Biochemist: How does the starting design, a 74-residue minibinder, sit on its target, a phage metallopeptidase domain-containing protein?

The target is MKIDVLGTKYNLRRVNYNQDEFMRKMNYGGYCDNNTKEIVILNLRSTPDWAEAQEEIIQRMEKCTIRHELVHAFLNESGLQWNSFAPDKAWAKNEEMVDWFAIQFPKMYEAFRLAGGI

The binder is GSMSLEEAREAAEELIDEWAFNPKLRKALEEAVEEATSVQDLLNRFRQVAEEHPSQRLPAYQIFFELAEKARNN

Predicted structure:
């Protein structure tokens, strides 16, 4: 699946746990590769940890992971992976902030819509 | 309204059951619930657990942000 991120096309694809060694080694639920412009999302039910989770929870977490990786992609395409004065404080490296946006965005979108800001 | 520590512990346990399927994350969060001495201390411990478990950061932050929201709105 191709997704436009500020003029750059990213390829979004899904993998099972046994199909991506990097994902398994890092124990990631997803990743965004800025060099290859790929977003890879793990099918959580294919993992031992999530095998017995309810489907609604799987879907919410996988959707959240997609938003997380897209926030990274937007920040990277904006050049926000660098901060010459405080390298550890570059926006794209702030995982807590990226997770906050990923988790809260559906609520934010609804608030924007209700207030007429979208 | 402010949330009591016991109410925060109960809310935290429900969130852990909902989101924390990884055993290491679950254990760390359960220990944080057990050791917390105040609502703010519980929140601080949950945030630290999320930072210490990078492969489980999303479910950990889901739990943390929902607990923080409940604590502010009660």
């Amino acid at each position: 699946m191709k997704i436009d991120v500020l003029g750059t096309k990213y390829n979004l694809r899904r993998v099972n746990y046994n199909q991506d060694e990097f994902m398994r080694k890092m124990n990631y639920g997803g990743y965004c590769d800025n060099n290859t412009k790929e977003i890879v999302i793990l099918n959580l039910r294919s993992t031992p940890d999530w095998a017995e989770a309810q489907e609604e929870i799987i879907q919410r977490m996988e959707k959240c992971t997609i938003r997380h990786e897209l926030v990274h992609a937007f920040l990277n395409e904006s050049g926000l992976q660098w901060n010459s004065f405080a390298p550890d404080k570059a926006w794209a490296k702030n995982e807590e902030m990226v997770d906050w946006f990923a988790i809260q965005f559906p609520k934010m979108y609804e608030a924007f819509r209700l207030a007429g800001g979208i | 309204g402010s949330m009591s520590l016991e109410e925060a512990r109960e809310a935290a346990e429900e969130l852990i059951d909902e989101w924390a399927f990884n055993p290491k994350l679950r254990k760390a969060l359960e220990e944080a619930v057990e050791e917390a001495t105040s609502v703010q201390d519980l929140l601080n411990r949950f945030r630290q657990v999320a930072e210490e478990h990078p492969s489980q950061r999303l479910p950990a932050y889901q739990i943390f942000f929902e607990l923080a929201e409940k604590a502010r709105n009660n």

Structural biologist: Every structure and binding effect here is computed, not measured. The binder's fourth helix lies against target Met61, Trp100 and Ile103, while its first helix and the following loop reach target Trp50 and Ile57. Each step alters the template, the best binder so far.

Biochemist: What comes of phenylalanine 21 to asparagine, asparagine 22 to threonine, arginine 47 to phenylalanine and proline 59 to lysine?

Structural biologist: Predicted binding is reduced, with no reliable pose. Phe47 cannot keep arginine's salt bridge to target Glu96, which may contribute.

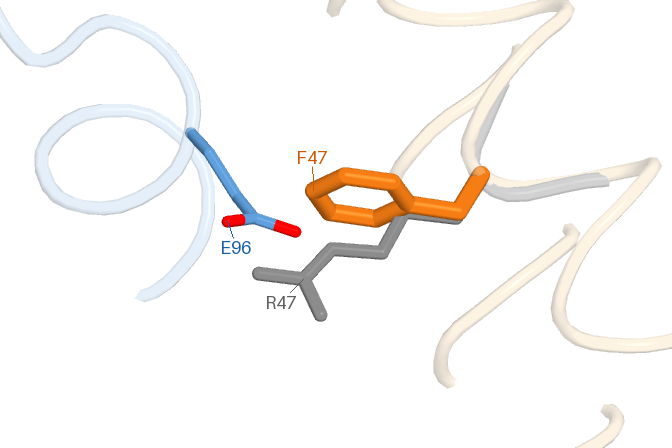
Arginine 47 to phenylalanine, overlaid on the earlier pose, with the old side chain gray, the new orange and target Glu96 blue. The close-ups each come from a single predicted structure, whose polar contacts are dashed; the discussion ignores those that don't recur across predictions.

Biochemist: And phenylalanine 21 to threonine with proline 59 to methionine?

Structural biologist: This scores below the template. Its placement is uncertain, but threonine may be too small to cover target Trp50 and Ala53 as Phe21 does.

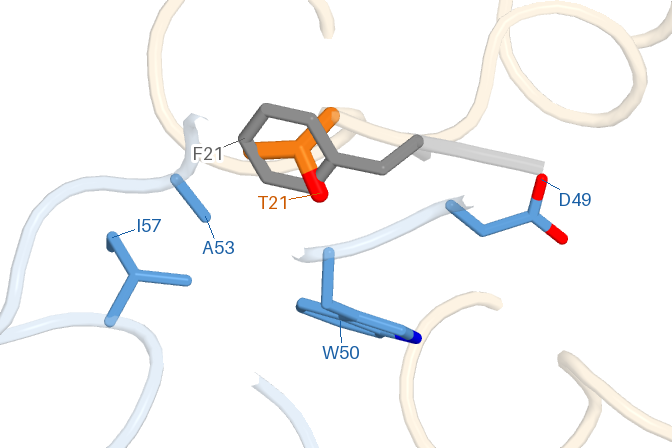
Phenylalanine 21 to threonine beside target Trp50 and Ala53.

Biochemist: Phenylalanine 21 to methionine with phenylalanine 65 to isoleucine?

Structural biologist: This is predicted to bind far more tightly and becomes the template. Flexible Met21 keeps target Trp50 and Ala53 and adds Asp49. Ile65 keeps target Ile103 but leaves Trp100, while binder Tyr61 gains both, perhaps using the freed space.

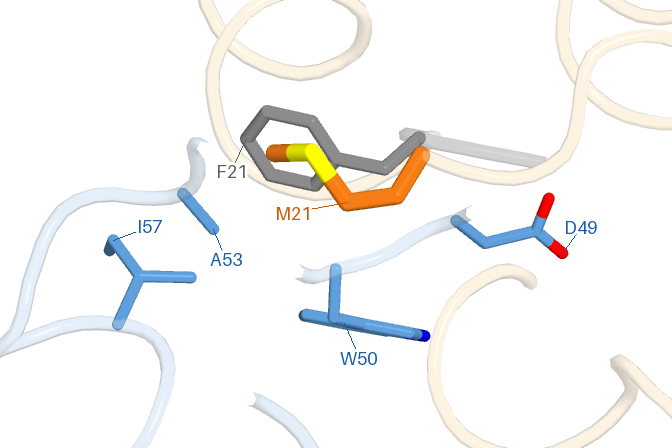
Phenylalanine 21 to methionine beside target Asp49, Trp50 and Ala53.

Biochemist: What about glutamate 18 to leucine, tryptophan 19 to phenylalanine, serine 55 to glycine and proline 59 to phenylalanine?

Structural biologist: Predicted binding is improved, and all four carry forward. Leu18 and Phe19 preserve the first helix's contacts. Phe59 extends proline's reach from target Met61 to Leu44 and Trp50, plausibly burying more nonpolar surface. Gly55 loses a hydrogen bond to target Asn27, but binder Gln56 bonds there instead.

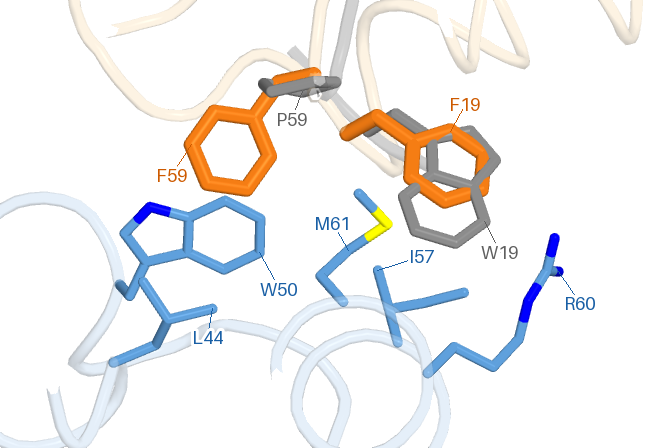
Tryptophan 19 and proline 59, each to phenylalanine, near target Leu44, Trp50 and Met61.

Biochemist: Proline 23 to arginine, leucine 58 to asparagine, phenylalanine 59 to tryptophan and tyrosine 61 to asparagine?

Structural biologist: The model finds binding much less likely and offers no dependable pose. Polar asparagines probably cannot replace the packing of binder Leu58 and Tyr61 around target Ile103.

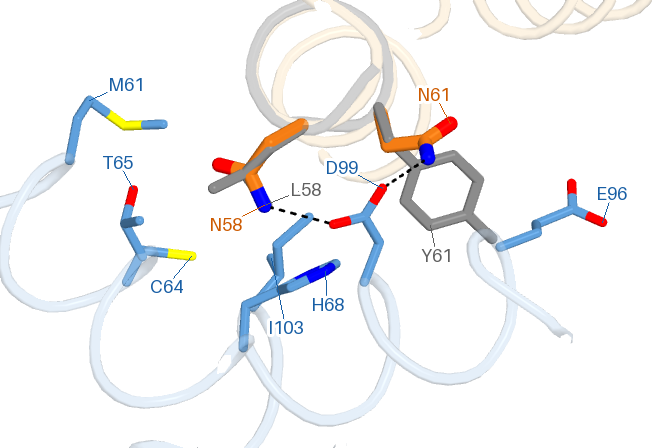
Leucine 58 and tyrosine 61, each to asparagine, near target Asp99 and Ile103.

Biochemist: And glutamine 56 to tyrosine with leucine 58 to histidine?

Structural biologist: Predicted binding is greatly reduced. The geometry is unresolved, but tyrosine may forfeit the hydrogen bonds to target Asn27, and histidine may fit leucine's site poorly.

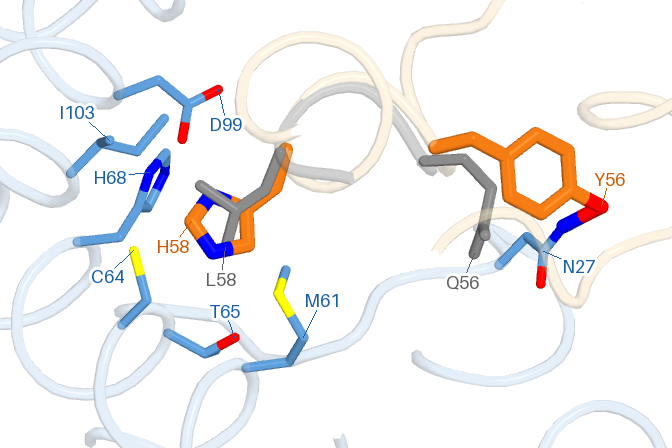
Glutamine 56 to tyrosine and leucine 58 to histidine near target Asn27 and Cys64.

Biochemist: Methionine 21 to lysine, glycine 55 to aspartate, arginine 57 to leucine and leucine 58 to proline?

Structural biologist: This scores far below the template and cannot be placed confidently. Proline lacks leucine's reach toward target Cys64 and could distort the fourth helix.

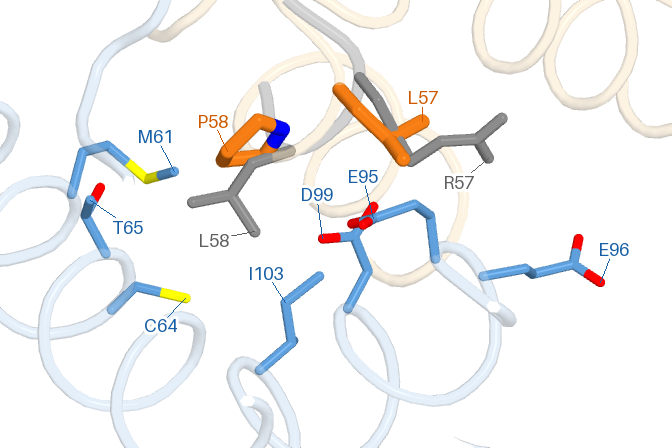
Arginine 57 to leucine and leucine 58 to proline, overlaid on the earlier pose near target Cys64 and Glu95.

Biochemist: How about asparagine 22 to threonine, leucine 58 to valine, glutamate 66 to lysine and glutamate 69 to aspartate?

Structural biologist: Binding is predicted to be much weaker, with no settled pose. Valine shortens a central packing side chain, and Lys66 reverses a charge paired with target Arg60; either could hurt.

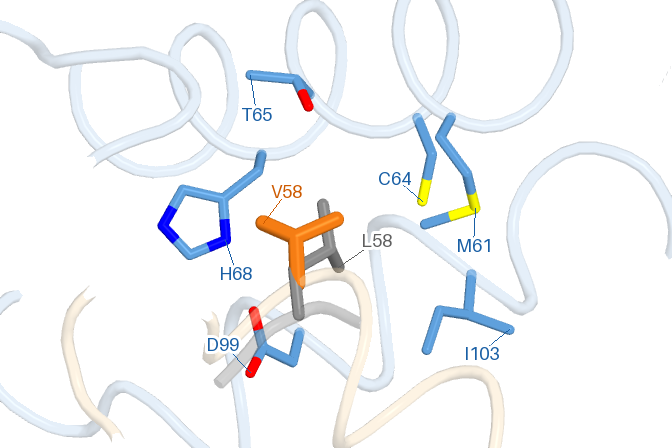
Leucine 58 to valine, overlaid on the earlier pose near target Cys64 and Ile103.

Biochemist: Arginine 47 to histidine, glycine 55 to valine, arginine 57 to tyrosine and phenylalanine 59 to leucine?

Structural biologist: Predicted binding falls sharply. Without a trustworthy structure, I can only suspect a lost salt bridge to target Glu96 and thinner coverage of target Leu44 and Trp50.

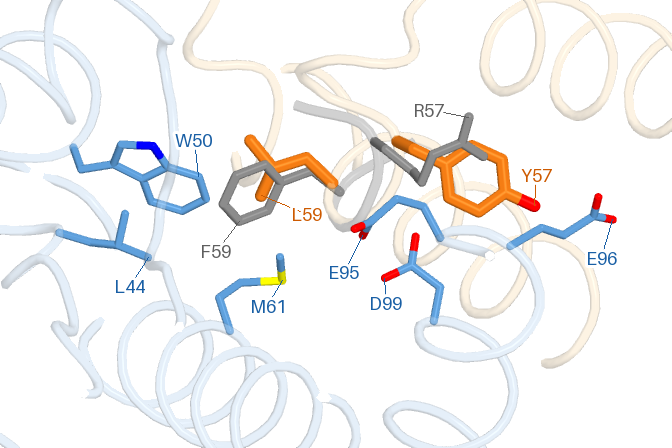
Arginine 57 to tyrosine and phenylalanine 59 to leucine near target Trp50 and Glu95.

Biochemist: Leucine 18 to phenylalanine, arginine 47 to leucine, phenylalanine 59 to arginine and isoleucine 65 to tryptophan?

Structural biologist: This step scores far below the template, its pose uncertain. Arg59 would bring charge to the nonpolar patch that phenylalanine covers, a likely mismatch.

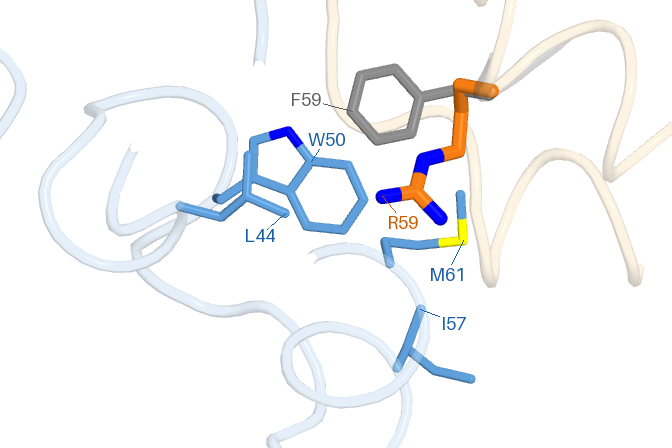
Phenylalanine 59 to arginine, overlaid on the earlier pose near target Leu44, Trp50 and Met61.

Biochemist: What about methionine 21 to tyrosine, arginine 47 to tyrosine, glycine 55 to asparagine and glutamine 62 to tyrosine?

Structural biologist: Predicted binding is reduced. Tyr21 and Tyr62 keep their predecessors' partners, and Asn55 bonds to the backbone of target Met26. Tyr47 trades the salt bridge with target Glu96 for a hydrogen bond, though binder Arg57 takes up that bridge, leaving target Glu95 and Asp99. These mixed changes give no clear explanation.

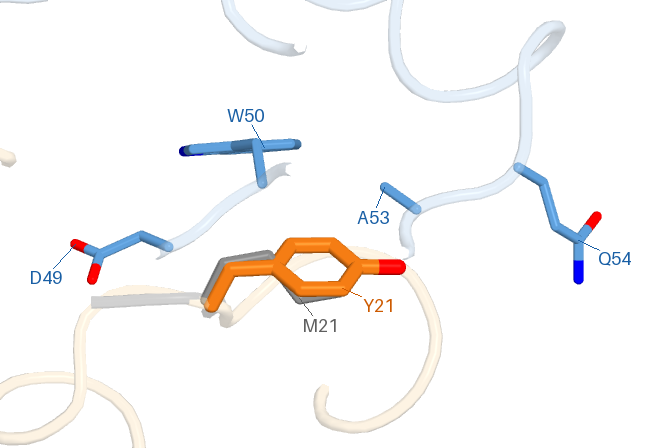
Methionine 21 to tyrosine beside target Asp49, Trp50 and Ala53.

Biochemist: And phenylalanine 19 to leucine with isoleucine 65 to phenylalanine?

Structural biologist: This is predicted to bind far more weakly. Leu19 keeps target Met61 but loses Ile57 and Arg60, suggesting that spanning them takes a ring. Phe65 regains target Trp100, but binder Tyr61 loses it.

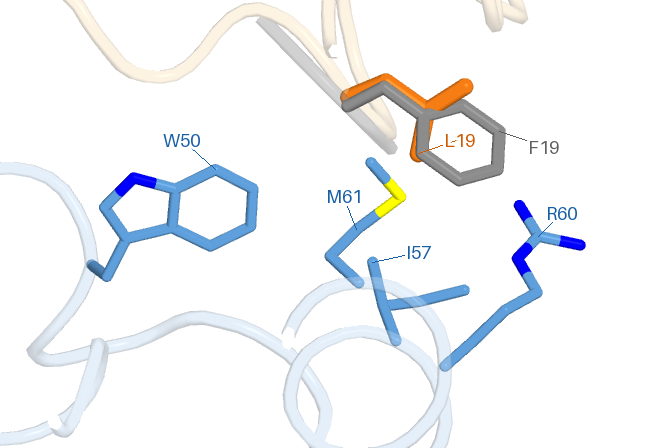
Phenylalanine 19 to leucine beside target Ile57, Arg60 and Met61.

Biochemist: Methionine 21 to valine, proline 23 to threonine, glycine 55 to tyrosine and isoleucine 65 to tyrosine?

Structural biologist: By the model, binding is much less likely, and no firm pose emerges. Short, branched valine may miss methionine's contacts around target Trp50.

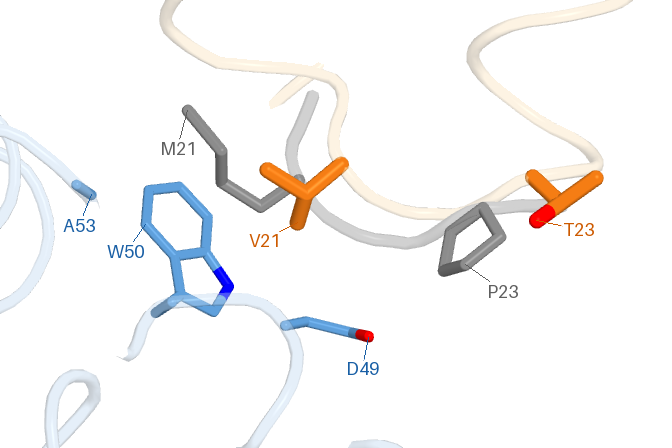
Methionine 21 to valine and proline 23 to threonine near target Asp49 and Trp50.

Biochemist: Phenylalanine 19 to tyrosine, asparagine 22 to lysine, leucine 58 to lysine and isoleucine 65 to methionine?

Structural biologist: It scores below the template. Tyr19 adds a hydrogen bond to target Arg60, Lys22 a salt bridge to target Asp49, and Met65 wider packing. But Lys58 loses target Cys64, Asp99 and Ile103, which may outweigh those gains.

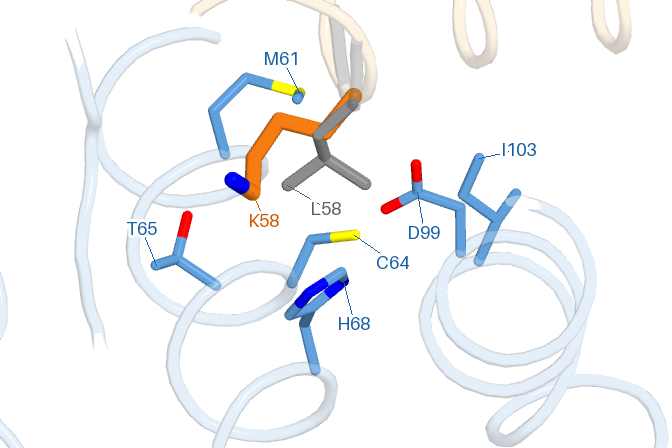
Leucine 58 to lysine near target Cys64, Asp99 and Ile103.

Biochemist: How does proline 23 to tyrosine with leucine 58 to arginine fare?

Structural biologist: Predicted binding is greatly reduced. Tyr23, like proline, only grazes target Asp49. Arg58 gains a hydrogen bond to target Thr65 and a salt bridge to target Glu69, but leaves target Cys64, Asp99 and Ile103. Polar bonds apparently cannot replace leucine's fit.

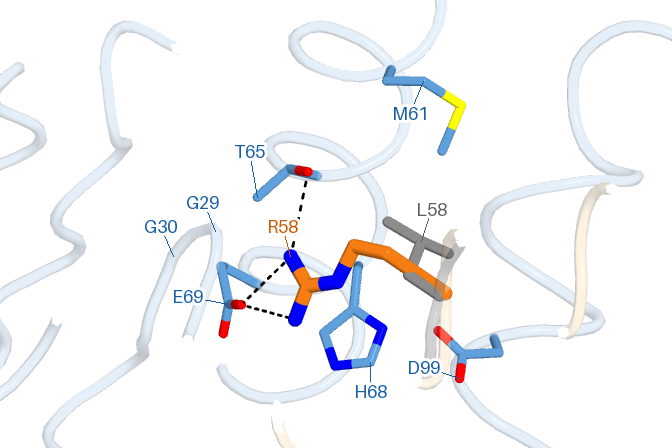
Leucine 58 to arginine near target Thr65, His68 and Glu69.

Biochemist: Glycine 55, glutamine 56 and leucine 58 each to glutamate, with glutamine 62 to alanine?

Structural biologist: Expected binding is far weaker, with no credible placement. The clustered acids may repel target Asp99, while alanine offers little to target Met61 and Ile103.

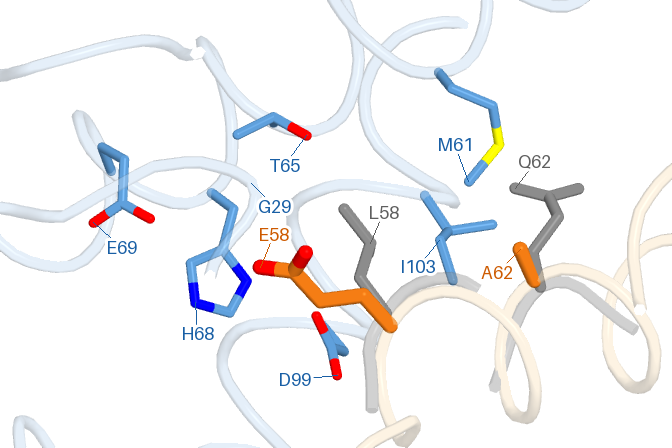
Leucine 58 to glutamate and glutamine 62 to alanine near target Met61, Asp99 and Ile103.

Biochemist: Leucine 18 to histidine, phenylalanine 59 to serine, glutamine 62 to leucine and glutamate 66 to tyrosine?

Structural biologist: This is predicted to bind more weakly. Small Ser59 hardly reaches target Trp50 and Met61, Leu62 loses that methionine, and Tyr66 gives up the salt bridge to target Arg60. Any of these could matter.

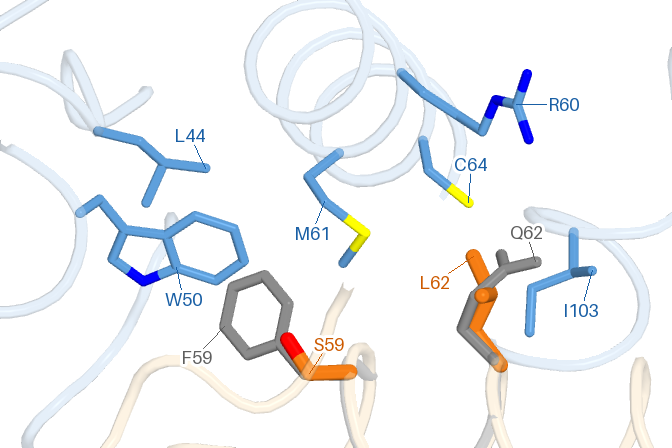
Phenylalanine 59 to serine and glutamine 62 to leucine near target Trp50, Met61 and Ile103.

Biochemist: Methionine 21 to lysine, tyrosine 61 to glutamine, glutamine 62 to tyrosine and isoleucine 65 to tyrosine?

Structural biologist: Predicted binding is improved, making this the template. Tyr62 adds target Arg60 to Met61 and Ile103. Tyr65 picks up target Trp100 as Gln61 withdraws to target Asp99 alone. Lys21 lies against target Trp50 and Asp49, whose charge may suit it. Together they seem to offset losses, including binder Leu58's contact with target Met61 and binder Glu66's salt bridge.

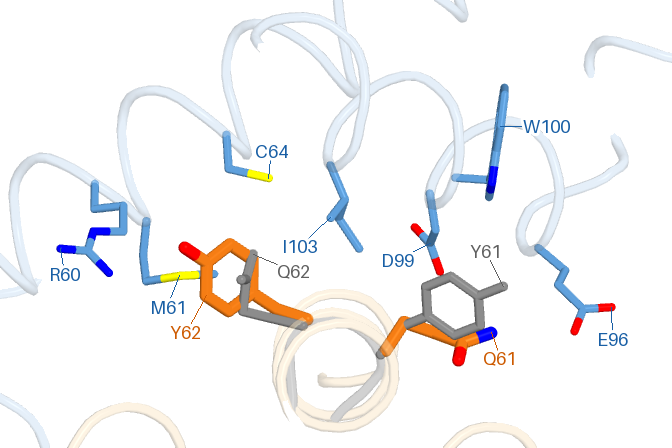
Tyrosine 61 to glutamine and glutamine 62 to tyrosine near target Arg60, Asp99 and Ile103.

Biochemist: Which design is best overall?

Structural biologist: That one, which scores far above the start and has a confidently predicted interface: GSMSLEEAREAAEELIDLFAKNPKLRKALEEAVEEATSVQDLLNRFRQVAEEHPGQRLFAQYIFYELAEKARNN

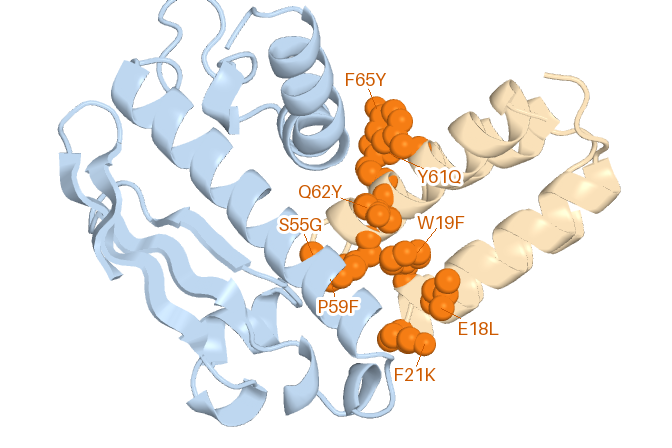
The final complex, target pale blue and binder pale orange, with side chains changed from the start as orange spheres.

Biochemist: So what does this target want?

Structural biologist: The substitutions come in groups, so individual roles are inferred. The predictions favor a nonpolar center: leucine at binder position 58 against target Cys64 and Ile103, phenylalanine at 59 over target Leu44 and Trp50, and an aromatic ring at 19 across target Ile57, Arg60 and Met61. Binder positions 61, 62 and 65 seem to work together, with a tyrosine at 61 or 65 covering target Trp100.

At the rim, they favor long, flexible methionine or lysine at binder position 21, hydrogen bonds from binder Asn22 and Gln56, and salt bridges from binder Arg47 and Glu69 to target Glu96 and Lys107. They argue against losing the ring at 19, putting small or charged residues at 59, and above all replacing binder Leu58, since every variant that does so scores below its template.